# Shaping an antibody against a putative Se/S carrier domain

An arginine stands out from a helix otherwise lined with acidic side chains, alanines and leucines. It marks the binding site on our target, a putative Se/S carrier protein-like domain-containing protein from the Terrabacteria group. The binder is an antibody Fv.

Target sequence: MDCYLLFSSNNDAMELFGEARAAGLPARVSPTPRQARACCGVALLVGSDDAAAVELLARERGIPLEGVAALPRQIDPYRDRYC

Starting binder: VH: EVQLVESGGGLVQPGGSLRLSCAASGFTINGYYINWVRQAPGKGLEWVGEIVKVKYIQTTHYAESVKGRFTISRDDSKNSLYLQMNSLKTEDTAVYYCARLMHLPSLAGYEKYRESPWGQGTTVTVSS VL: DIVMTQTPLSLSVTPGQPASISCKSSQSLRGSNGSSYLNWVLQKPGQSPQRLIYEGSNRDSGVPDRFSGSGSGTDFTLKISRVEAEDVGVYYCMQDLRGVTFGQGTKLEIK

Predicted structure:
């Protein structure tokens, strides 16, 4: 199951994305799922095994999260192309 | 059967130092917030500080009353935490507990957070 | 810092009667996952603290159903439907959203 990190601003999402990449933590920028009901159209998609580390990083960098949503894995059309 | 056990308390003079230990069993400390909480004689509970490590990210935070004097550390090979207390003052006299408190939402499988063990406490007396 | 305020600070109850303890926080305790980061902790005489309620209303294992937590946002209540002698001790509300902060405690006694 994948975790969506939700934000009140797209700038916060992009800031945490950069911090996660700099820390070597896998995260992807994703459209906010309709089920998540966040105010912004950008979320970070993180595997359940890495979500806690990215969230801890957000706390340490003072990047506010609006929410976290665990949703069923959605089909990623580009993932299969690289396998 | 998750447990935390504190040790290392004792009598110390003002300005002295003391190191407390918190040994965990029944779970590995990685991925959990472990906290030090103290209770002065006849008083309520006071948070002292926290430590957490998730993957390779480790953080600590401290109450203002102890910042700069107390340091929390961990030894993963012993599944243990330590509270190094320096420049002790009489107001640091208390029973010190370690406890598994707080979680991040992405760690919130209810089984992981379901248990919130507290140790039995270890007494620190700072007196001339 | 989030300030936690409990009322009353002392409560004397006839066995079998209900008890209610209020806890107010200076900031909302709603976390990023929508949960309330409010806990109730009991310290019985001579014992270590133990958690009774987590996430506002969930009872820990082994906690009798006469204990119930309610509330959201900044206002929370712990209720004991019928107080028993074993319920004596000091009750703390505790937030764990931003670090950990305890209320002042409510001492429950039997009269």
């Amino acid at each position: 199951m994948d975790c969506y990190l939700l934000f009140s601003s797209n700038n916060d999402a992009m800031e945490l994305f950069g911090e996660a990449r700099a820390a070597g933590l896998p995260a992807r920028v994703s459209p906010t799922p309709r089920q998540a009901r966040a105010c912004c159209g950008v979320a970070l998609l993180v595997g359940s095994d890495d979500a806690a580390a990215v969230e801890l990083l957000a706390r340490e960098r003072g990047i506010p999260l609006e929410g976290v949503a665990a949703l069923p894995r959605q089909i990623d059309p580009y993932r299969d192309r690289y396998c | 059967e998750v447990q935390l056990v504190e040790s290392g308390g004792g009598l110390v003079q003002p300005g002295g130092s003391l190191r407390l230990s918190c040994a965990a069993s029944g779970f590995t400390i990685n991925g959990y917030y472990i906290n030090w909480v103290r209770q002065a004689p006849g008083k309520g509970l006071e948070w002292v500080g926290e430590i957490v490590k998730v993957k390779y990210i480790q953080t600590t935070h401290y109450a203002e009353s102890v910042k700069g004097r107390f340091t929390i550390s961990r030894d993963d090979s012993k599944n243990s935490l330590y509270l190094q207390m320096n420049s002790l003052k009489t107001e640091d006299t208390a029973v010190y507990y370690c406890a598994r408190l707080m979680h991040l939402p992405s760690l919130a499988g209810y089984e992981k957070y379901r248990e919130s063990p507290w140790g039995q406490g270890t007494t620190v007396t700072v007196s001339s | 810092d989030i300030v936690m305020t409990q009322t009353p600070l002392s409560l004397s109850v006839t066995p079998g009667q209900p008890a209610s303890i209020s806890c107010k926080s200076s900031q909302s305790l709603r976390g990023s996952n929508g949960s309330s980061y409010l806990n109730w902790v009991l310290q019985k005489p001579g014992q270590s603290p133990q958690r009774l309620i987590y996430e506002g209303s969930n009872r820990d294992s082994g906690v009798p159903d006469r204990f119930s937590g309610s509330g959201s946002g900044t206002d929370f209540t712990l209720k004991i439907s019928r107080v028993e002698a074993e319920d004596v001790g000091v009750y703390y509300c505790m937030q764990d959203l931003r670090g950990v902060t305890f209320g002042q405690g409510t001492k429950l006694e039997i009269k």

Every structure and binding outcome here is predicted, and none is measured. Binder residues carry HC (heavy chain) or LC (light chain), and unprefixed residues belong to the target. Numbering runs sequentially along each chain, without an antibody numbering scheme. Each trial mutates the reference, the best design so far, which stays in place unless a variant beats it.

## Trial 1: HC Y33R, K55R and T59V

HC Y33 in CDR-H1 rests against R59 and hydrogen-bonds to it. In CDR-H2, HC K55 forms a salt bridge with D50, and HC T59 touches L56 and E60. Would you expect these mutations to help the binder engage the target?

Result: No, they are predicted to hinder engagement severely. No reliable binding pose emerges. An arginine at HC 33 might repel R59, but the trial cannot single out one mutation.

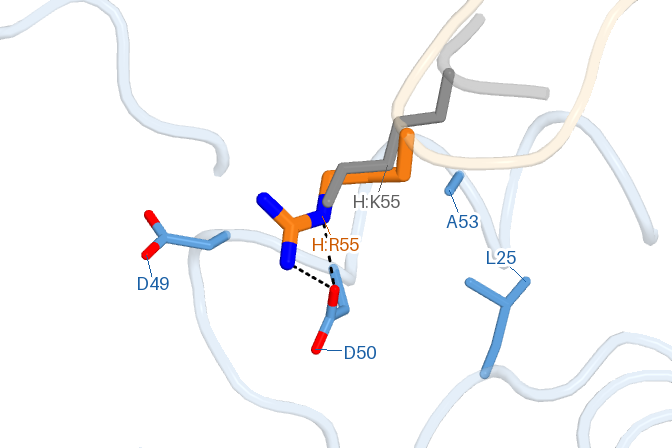
HC K55R near L25, D49, D50 and A53, with the old side chain gray, the new one orange and target residues blue. Throughout, dashed lines are the polar contacts of just the one model drawn; only those that persist from model to model count as bonds in the text.

## Trial 2: HC M102Q, L104F and G109Y

In CDR-H3, HC M102 lies against R59, HC L104 touches E55 and L56, and HC G109 has no consistent contact. Is predicted binding diminished in this variant?

Result: No, it is enhanced, and the variant becomes the reference. HC F104 reaches A52 as well as E55 and L56. HC Q102 lets go of R59, and HC Y109 grazes A70. The aromatic ring plausibly covers the helix better, though its effect is not isolated.

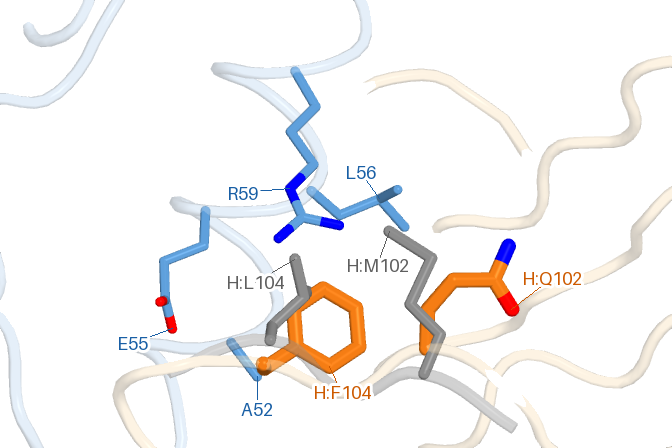
HC L104F and M102Q with A52, E55, L56 and R59.

## Trial 3: LC S36R

LC S36 in CDR-L1 makes no lasting contact with the target. Does arginine here improve complementarity at the interface?

Result: No, predicted binding worsens. The arginine finds no steady partner either, so the contacts leave the loss unexplained.

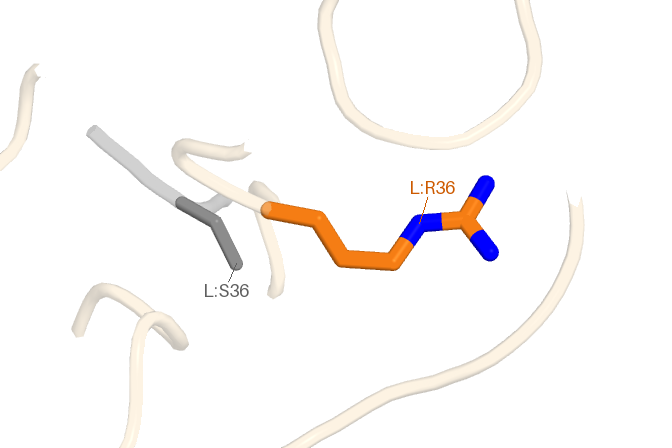
LC S36R, with no target residue near enough to draw.

## Trial 4: HC V54M, HC Y56H and LC S32R

HC V54 sits against A52, A53 and L56. HC Y56 touches A23 and L25 and hydrogen-bonds to the backbone of A23 and G24. LC S32 brushes E66 and G67. With these mutations, would the complex be more or less stable?

Result: Far less stable, by prediction, with no dependable pose. Methionine may crowd the shallow alanine patch, and histidine may fall short of the tyrosine's partners, but any of the mutations could be responsible.

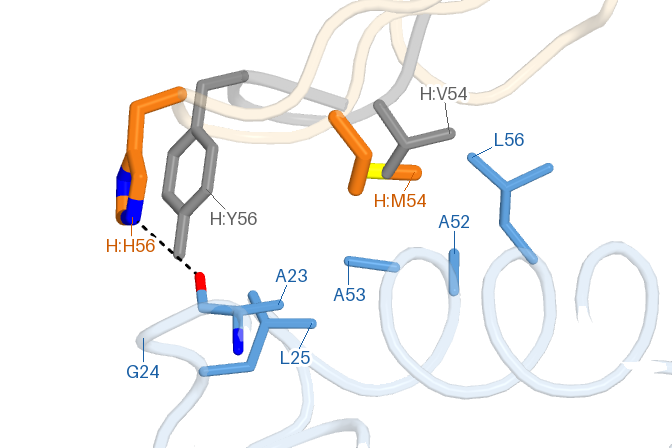
HC V54M and Y56H with A23, G24, L25, A52, A53 and L56.

## Trial 5: HC P105R

HC P105 in CDR-H3 leans on V68. Is the arginine variant worth pursuing for binding?

Result: Yes, it is predicted to bind better and becomes the reference. HC R105 keeps the V68 contact, and its backbone hydrogen-bonds to E55. Proline has no backbone NH, so supplying that donor is a likely reason. The pose also shifts: the HC H103 backbone replaces HC Y33 as a hydrogen-bond partner of R59, and HC Y110 meets Y82.

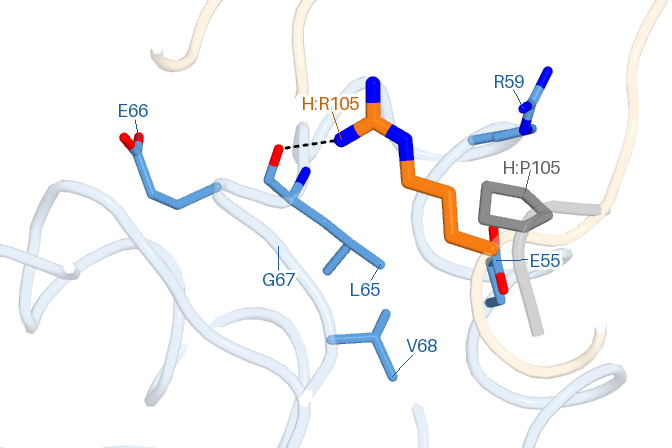
HC P105R with E55, R59, L65, E66, G67 and V68.

## Trial 6: HC K55H, I57M and F104L

HC K55 pairs with D50, HC I57 touches L56, and HC F104 covers A52, E55 and L56. Does this variant hold onto the target as well as before?

Result: No, it is expected to hold on less well. HC H55 only skims D49 and D50, and HC L104 loses A52, although HC M57 adds L57. The HC H103 bond to R59 also goes. The missing salt bridge and reduced helix coverage may both contribute.

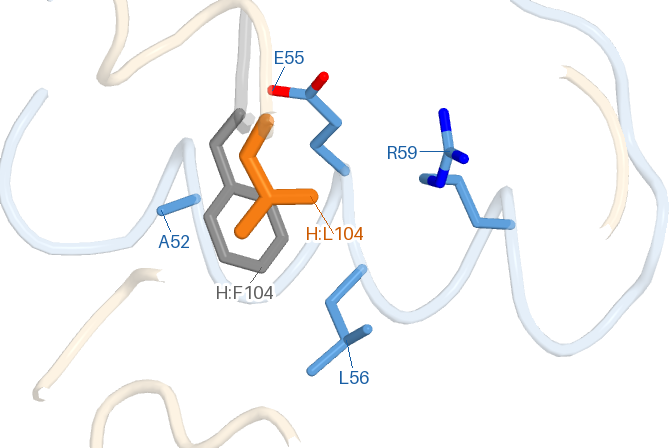
HC F104L with A52, E55, L56 and R59.

## Trial 7: LC G31A

LC G31 in CDR-L1 has only a glancing contact with E66. Would you expect alanine to help the binder engage the target?

Result: No, it is predicted to hinder engagement. LC A31 has no steady contact, and the pose shifts, losing hydrogen bonds from LC R30 to S8 and from HC H103 to R59. Glycine may permit a loop shape that alanine disfavors.

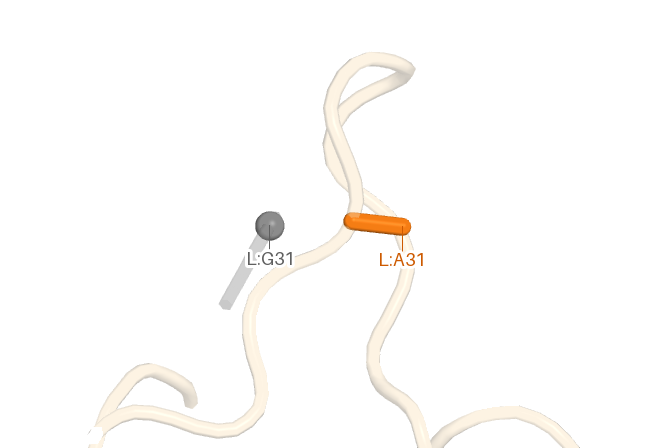
LC G31A, with the old binder laid onto the new pose and no target residue near enough to draw.

## Trial 8: HC S106T and Y110D

HC S106 touches A51 and hydrogen-bonds to E55 through both backbone and side chain. HC Y110 lies against Y82. Is predicted binding diminished in this variant?

Result: No, it is enhanced, and both mutations enter the reference. HC T106 keeps the serine's interactions and adds packing against E55 and V68. HC D110 leaves Y82, while LC R30 gains a salt bridge with E66. Threonine's extra methyl probably fills space while preserving the hydroxyl, but the aspartate may share the credit.

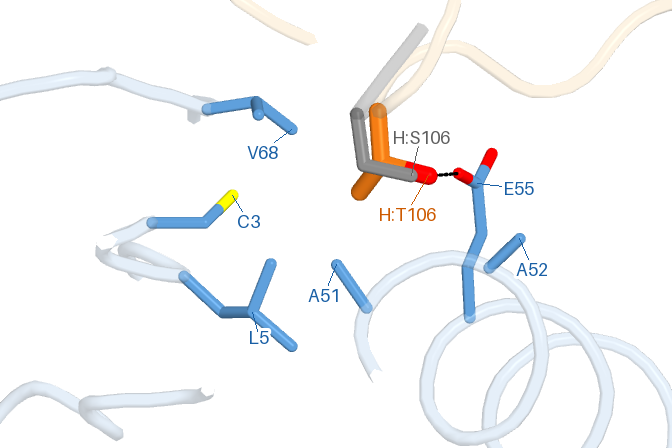
HC S106T with C3, L5, A51, A52, E55 and V68.

## Trial 9: HC R105P and T106S

HC R105 and HC T106 both hydrogen-bond to E55, and the threonine nestles against A51, E55 and V68. Does restoring the starting residues improve complementarity?

Result: No, predicted binding worsens. HC P105 touches V68 but loses the backbone bond to E55. HC S106 keeps its hydrogen bonds but gives up the packing. Both losses fit the explanations suggested for trials 5 and 8.

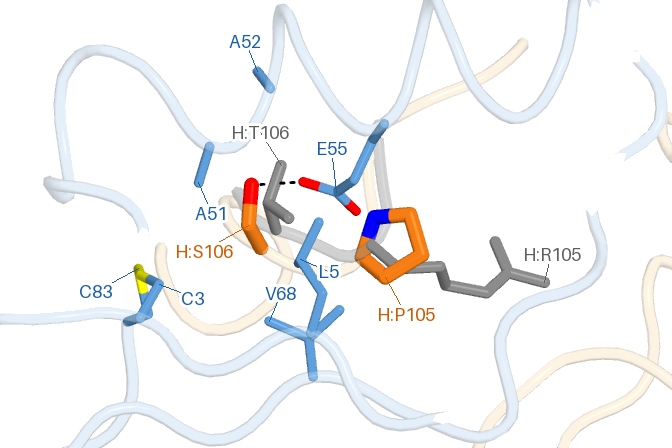
HC T106S and R105P with C3, L5, A51, A52, E55, V68 and C83.

## Trial 10: HC A108V

HC A108 in CDR-H3 has no regular partner on the target. With valine here, would the complex be more or less stable?

Result: Less stable, as modelled. HC V108 only grazes A70. Elsewhere, LC R30 swaps its salt bridge from E66 to D12, and HC K55 loses touch with A53. These scattered changes offer no clear cause.

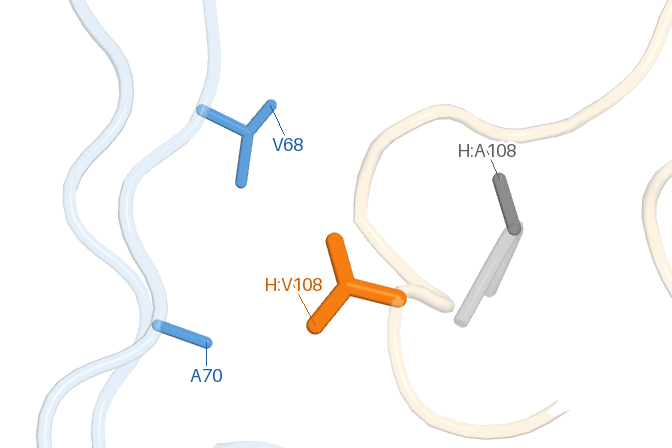
HC A108V with V68 and A70.

## Trial 11: LC G99R

LC G99 in CDR-L3 makes no consistent target contact. Is the arginine variant worth pursuing for binding?

Result: Not for binding, which is predicted to be about the same, so glycine stays. LC R99 brushes E60 without forming a salt bridge, and LC R98 gains a hydrogen bond to the E60 backbone. Merely placing opposite charges near each other seems insufficient.

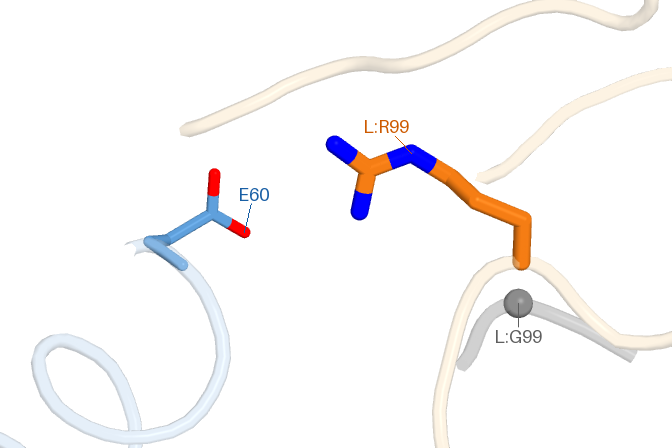
LC G99R with E60.

## Trial 12: HC V52Y, LC S32I and LC D96G

HC V52 rests on L56, LC S32 touches G67, and LC D96 lightly contacts R59. Does this variant hold onto the target as well as before?

Result: No, its predicted hold is far weaker, and no trustworthy pose remains. Tyrosine may be too bulky beside L56, and removing a negative charge near R59 may also hurt. The separate effects are unknown.

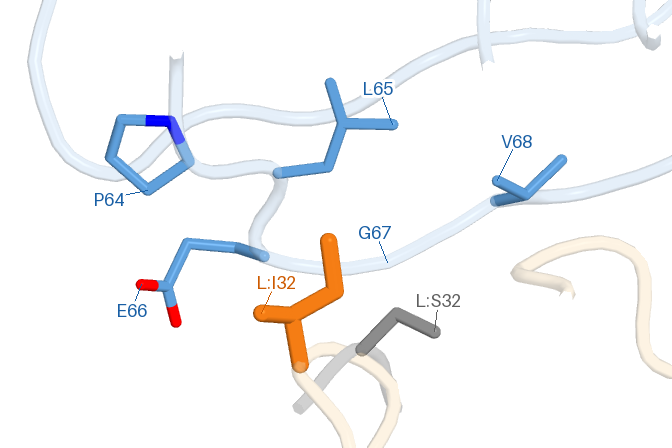
LC S32I with P64, L65, E66, G67 and V68.

## Trial 13: HC R105Q

HC R105 hydrogen-bonds to E55 through its backbone. Would you expect glutamine to help the binder engage the target?

Result: No, predicted engagement seems unaffected, and arginine stays. HC Q105 makes the same bond, suggesting that in this pose the backbone NH matters more than the positive charge.

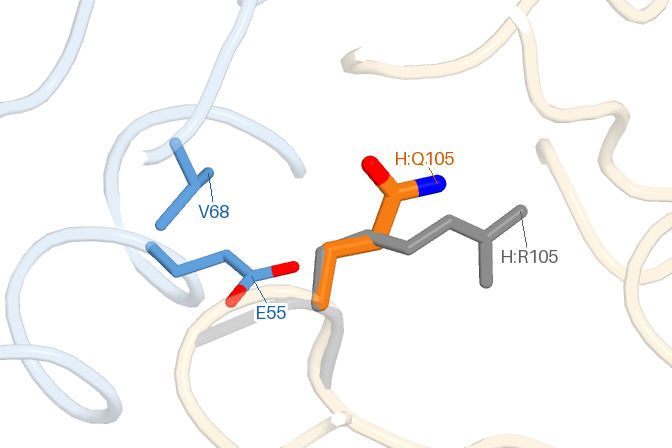
HC R105Q with E55 and V68.

## Trial 14: HC F104L and LC S32R

HC F104 spans A52, E55 and L56, while LC S32 sits against G67. Is predicted binding diminished in this variant?

Result: Yes, it is diminished. HC L104 retains only E55. LC R32 forms a salt bridge with E66, but LC R30 loses its own. The variant apparently trades one ion pair for another while giving up helix coverage.

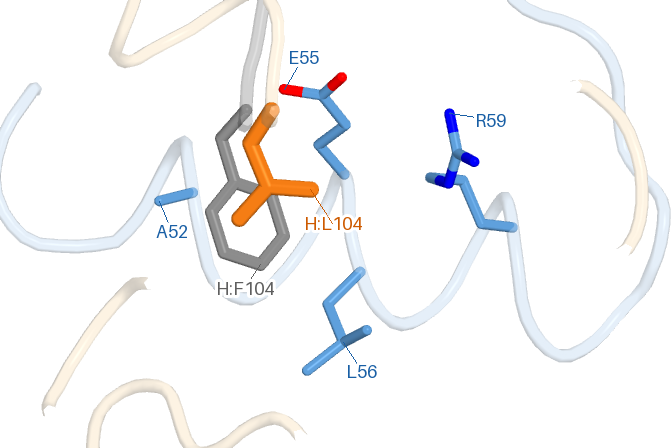
HC F104L with A52, E55, L56 and R59.

## Trial 15: LC L29R and S36R

Neither LC L29 nor LC S36, both in CDR-L1, steadily touches the target. Do arginines at both positions improve complementarity?

Result: Yes, predicted binding improves, and the variant becomes the reference. LC R36 hydrogen-bonds to the E66 backbone, while LC R29 finds no steady partner. The pose shifts, bringing HC Q102 against R59 and letting HC R105 touch L65 and bond to its backbone, though LC R30 loses its E66 salt bridge. LC S36R alone is unfavorable in trial 3, so its effect may depend on LC L29R or the intervening CDR-H3 mutations.

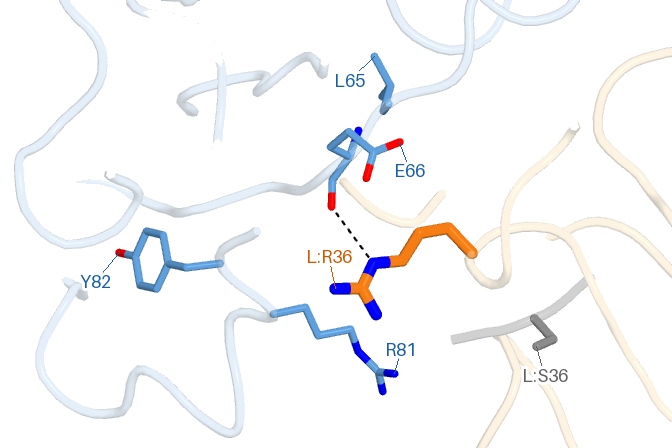
LC S36R with L65, E66, R81 and Y82.

## The resulting design

The best design is the trial 15 variant, predicted to bind far better than the start, with a confidently modelled interface. It carries HC M102Q, L104F, P105R, S106T, G109Y and Y110D, plus LC L29R and S36R.

Final binder: VH: EVQLVESGGGLVQPGGSLRLSCAASGFTINGYYINWVRQAPGKGLEWVGEIVKVKYIQTTHYAESVKGRFTISRDDSKNSLYLQMNSLKTEDTAVYYCARLQHFRTLAYDEKYRESPWGQGTTVTVSS VL: DIVMTQTPLSLSVTPGQPASISCKSSQSRRGSNGSRYLNWVLQKPGQSPQRLIYEGSNRDSGVPDRFSGSGSGTDFTLKISRVEAEDVGVYYCMQDLRGVTFGQGTKLEIK

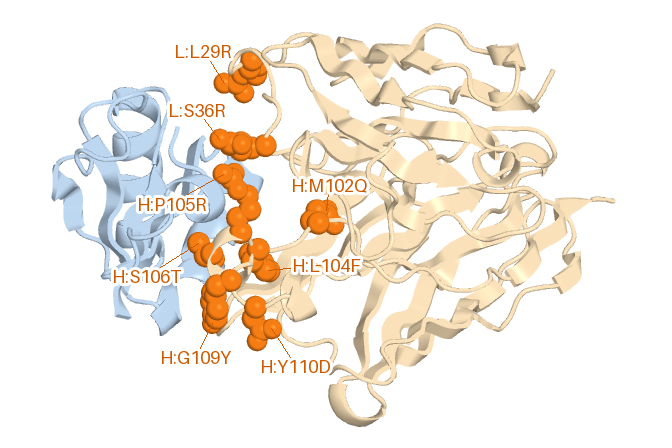
The whole final complex, with the target pale blue, the binder pale orange and side chains that differ from the start as orange spheres.

## What this target wants from a binder

The predictions favor a CDR-H3 fitted closely around E55: an aromatic ring at HC 104 across A52 and L56, a free backbone NH at HC 105, and a threonine at HC 106 that both bonds and packs.

In the favored design, CDR-H2 meets L56 with compact hydrophobic residues at HC 52, 54 and 57. HC K55 pairs with D50, and HC Y56 bonds to the A23 backbone. R59 is held by HC Y33, the HC H103 backbone and the acidic LC D96. CDR-L1 keeps glycine at LC 31, while LC R30 pairs with D12 and E15, and LC R36 and LC Y37 bond to the backbone at E66 and L65.

The predictions argue against proline at HC 105, alanine at LC 31 and valine at HC 108. On weaker evidence from combined mutations, they also disfavor leucine at HC 104, extra bulk at HC 52 or 54, and a positive charge at HC 33 beside R59.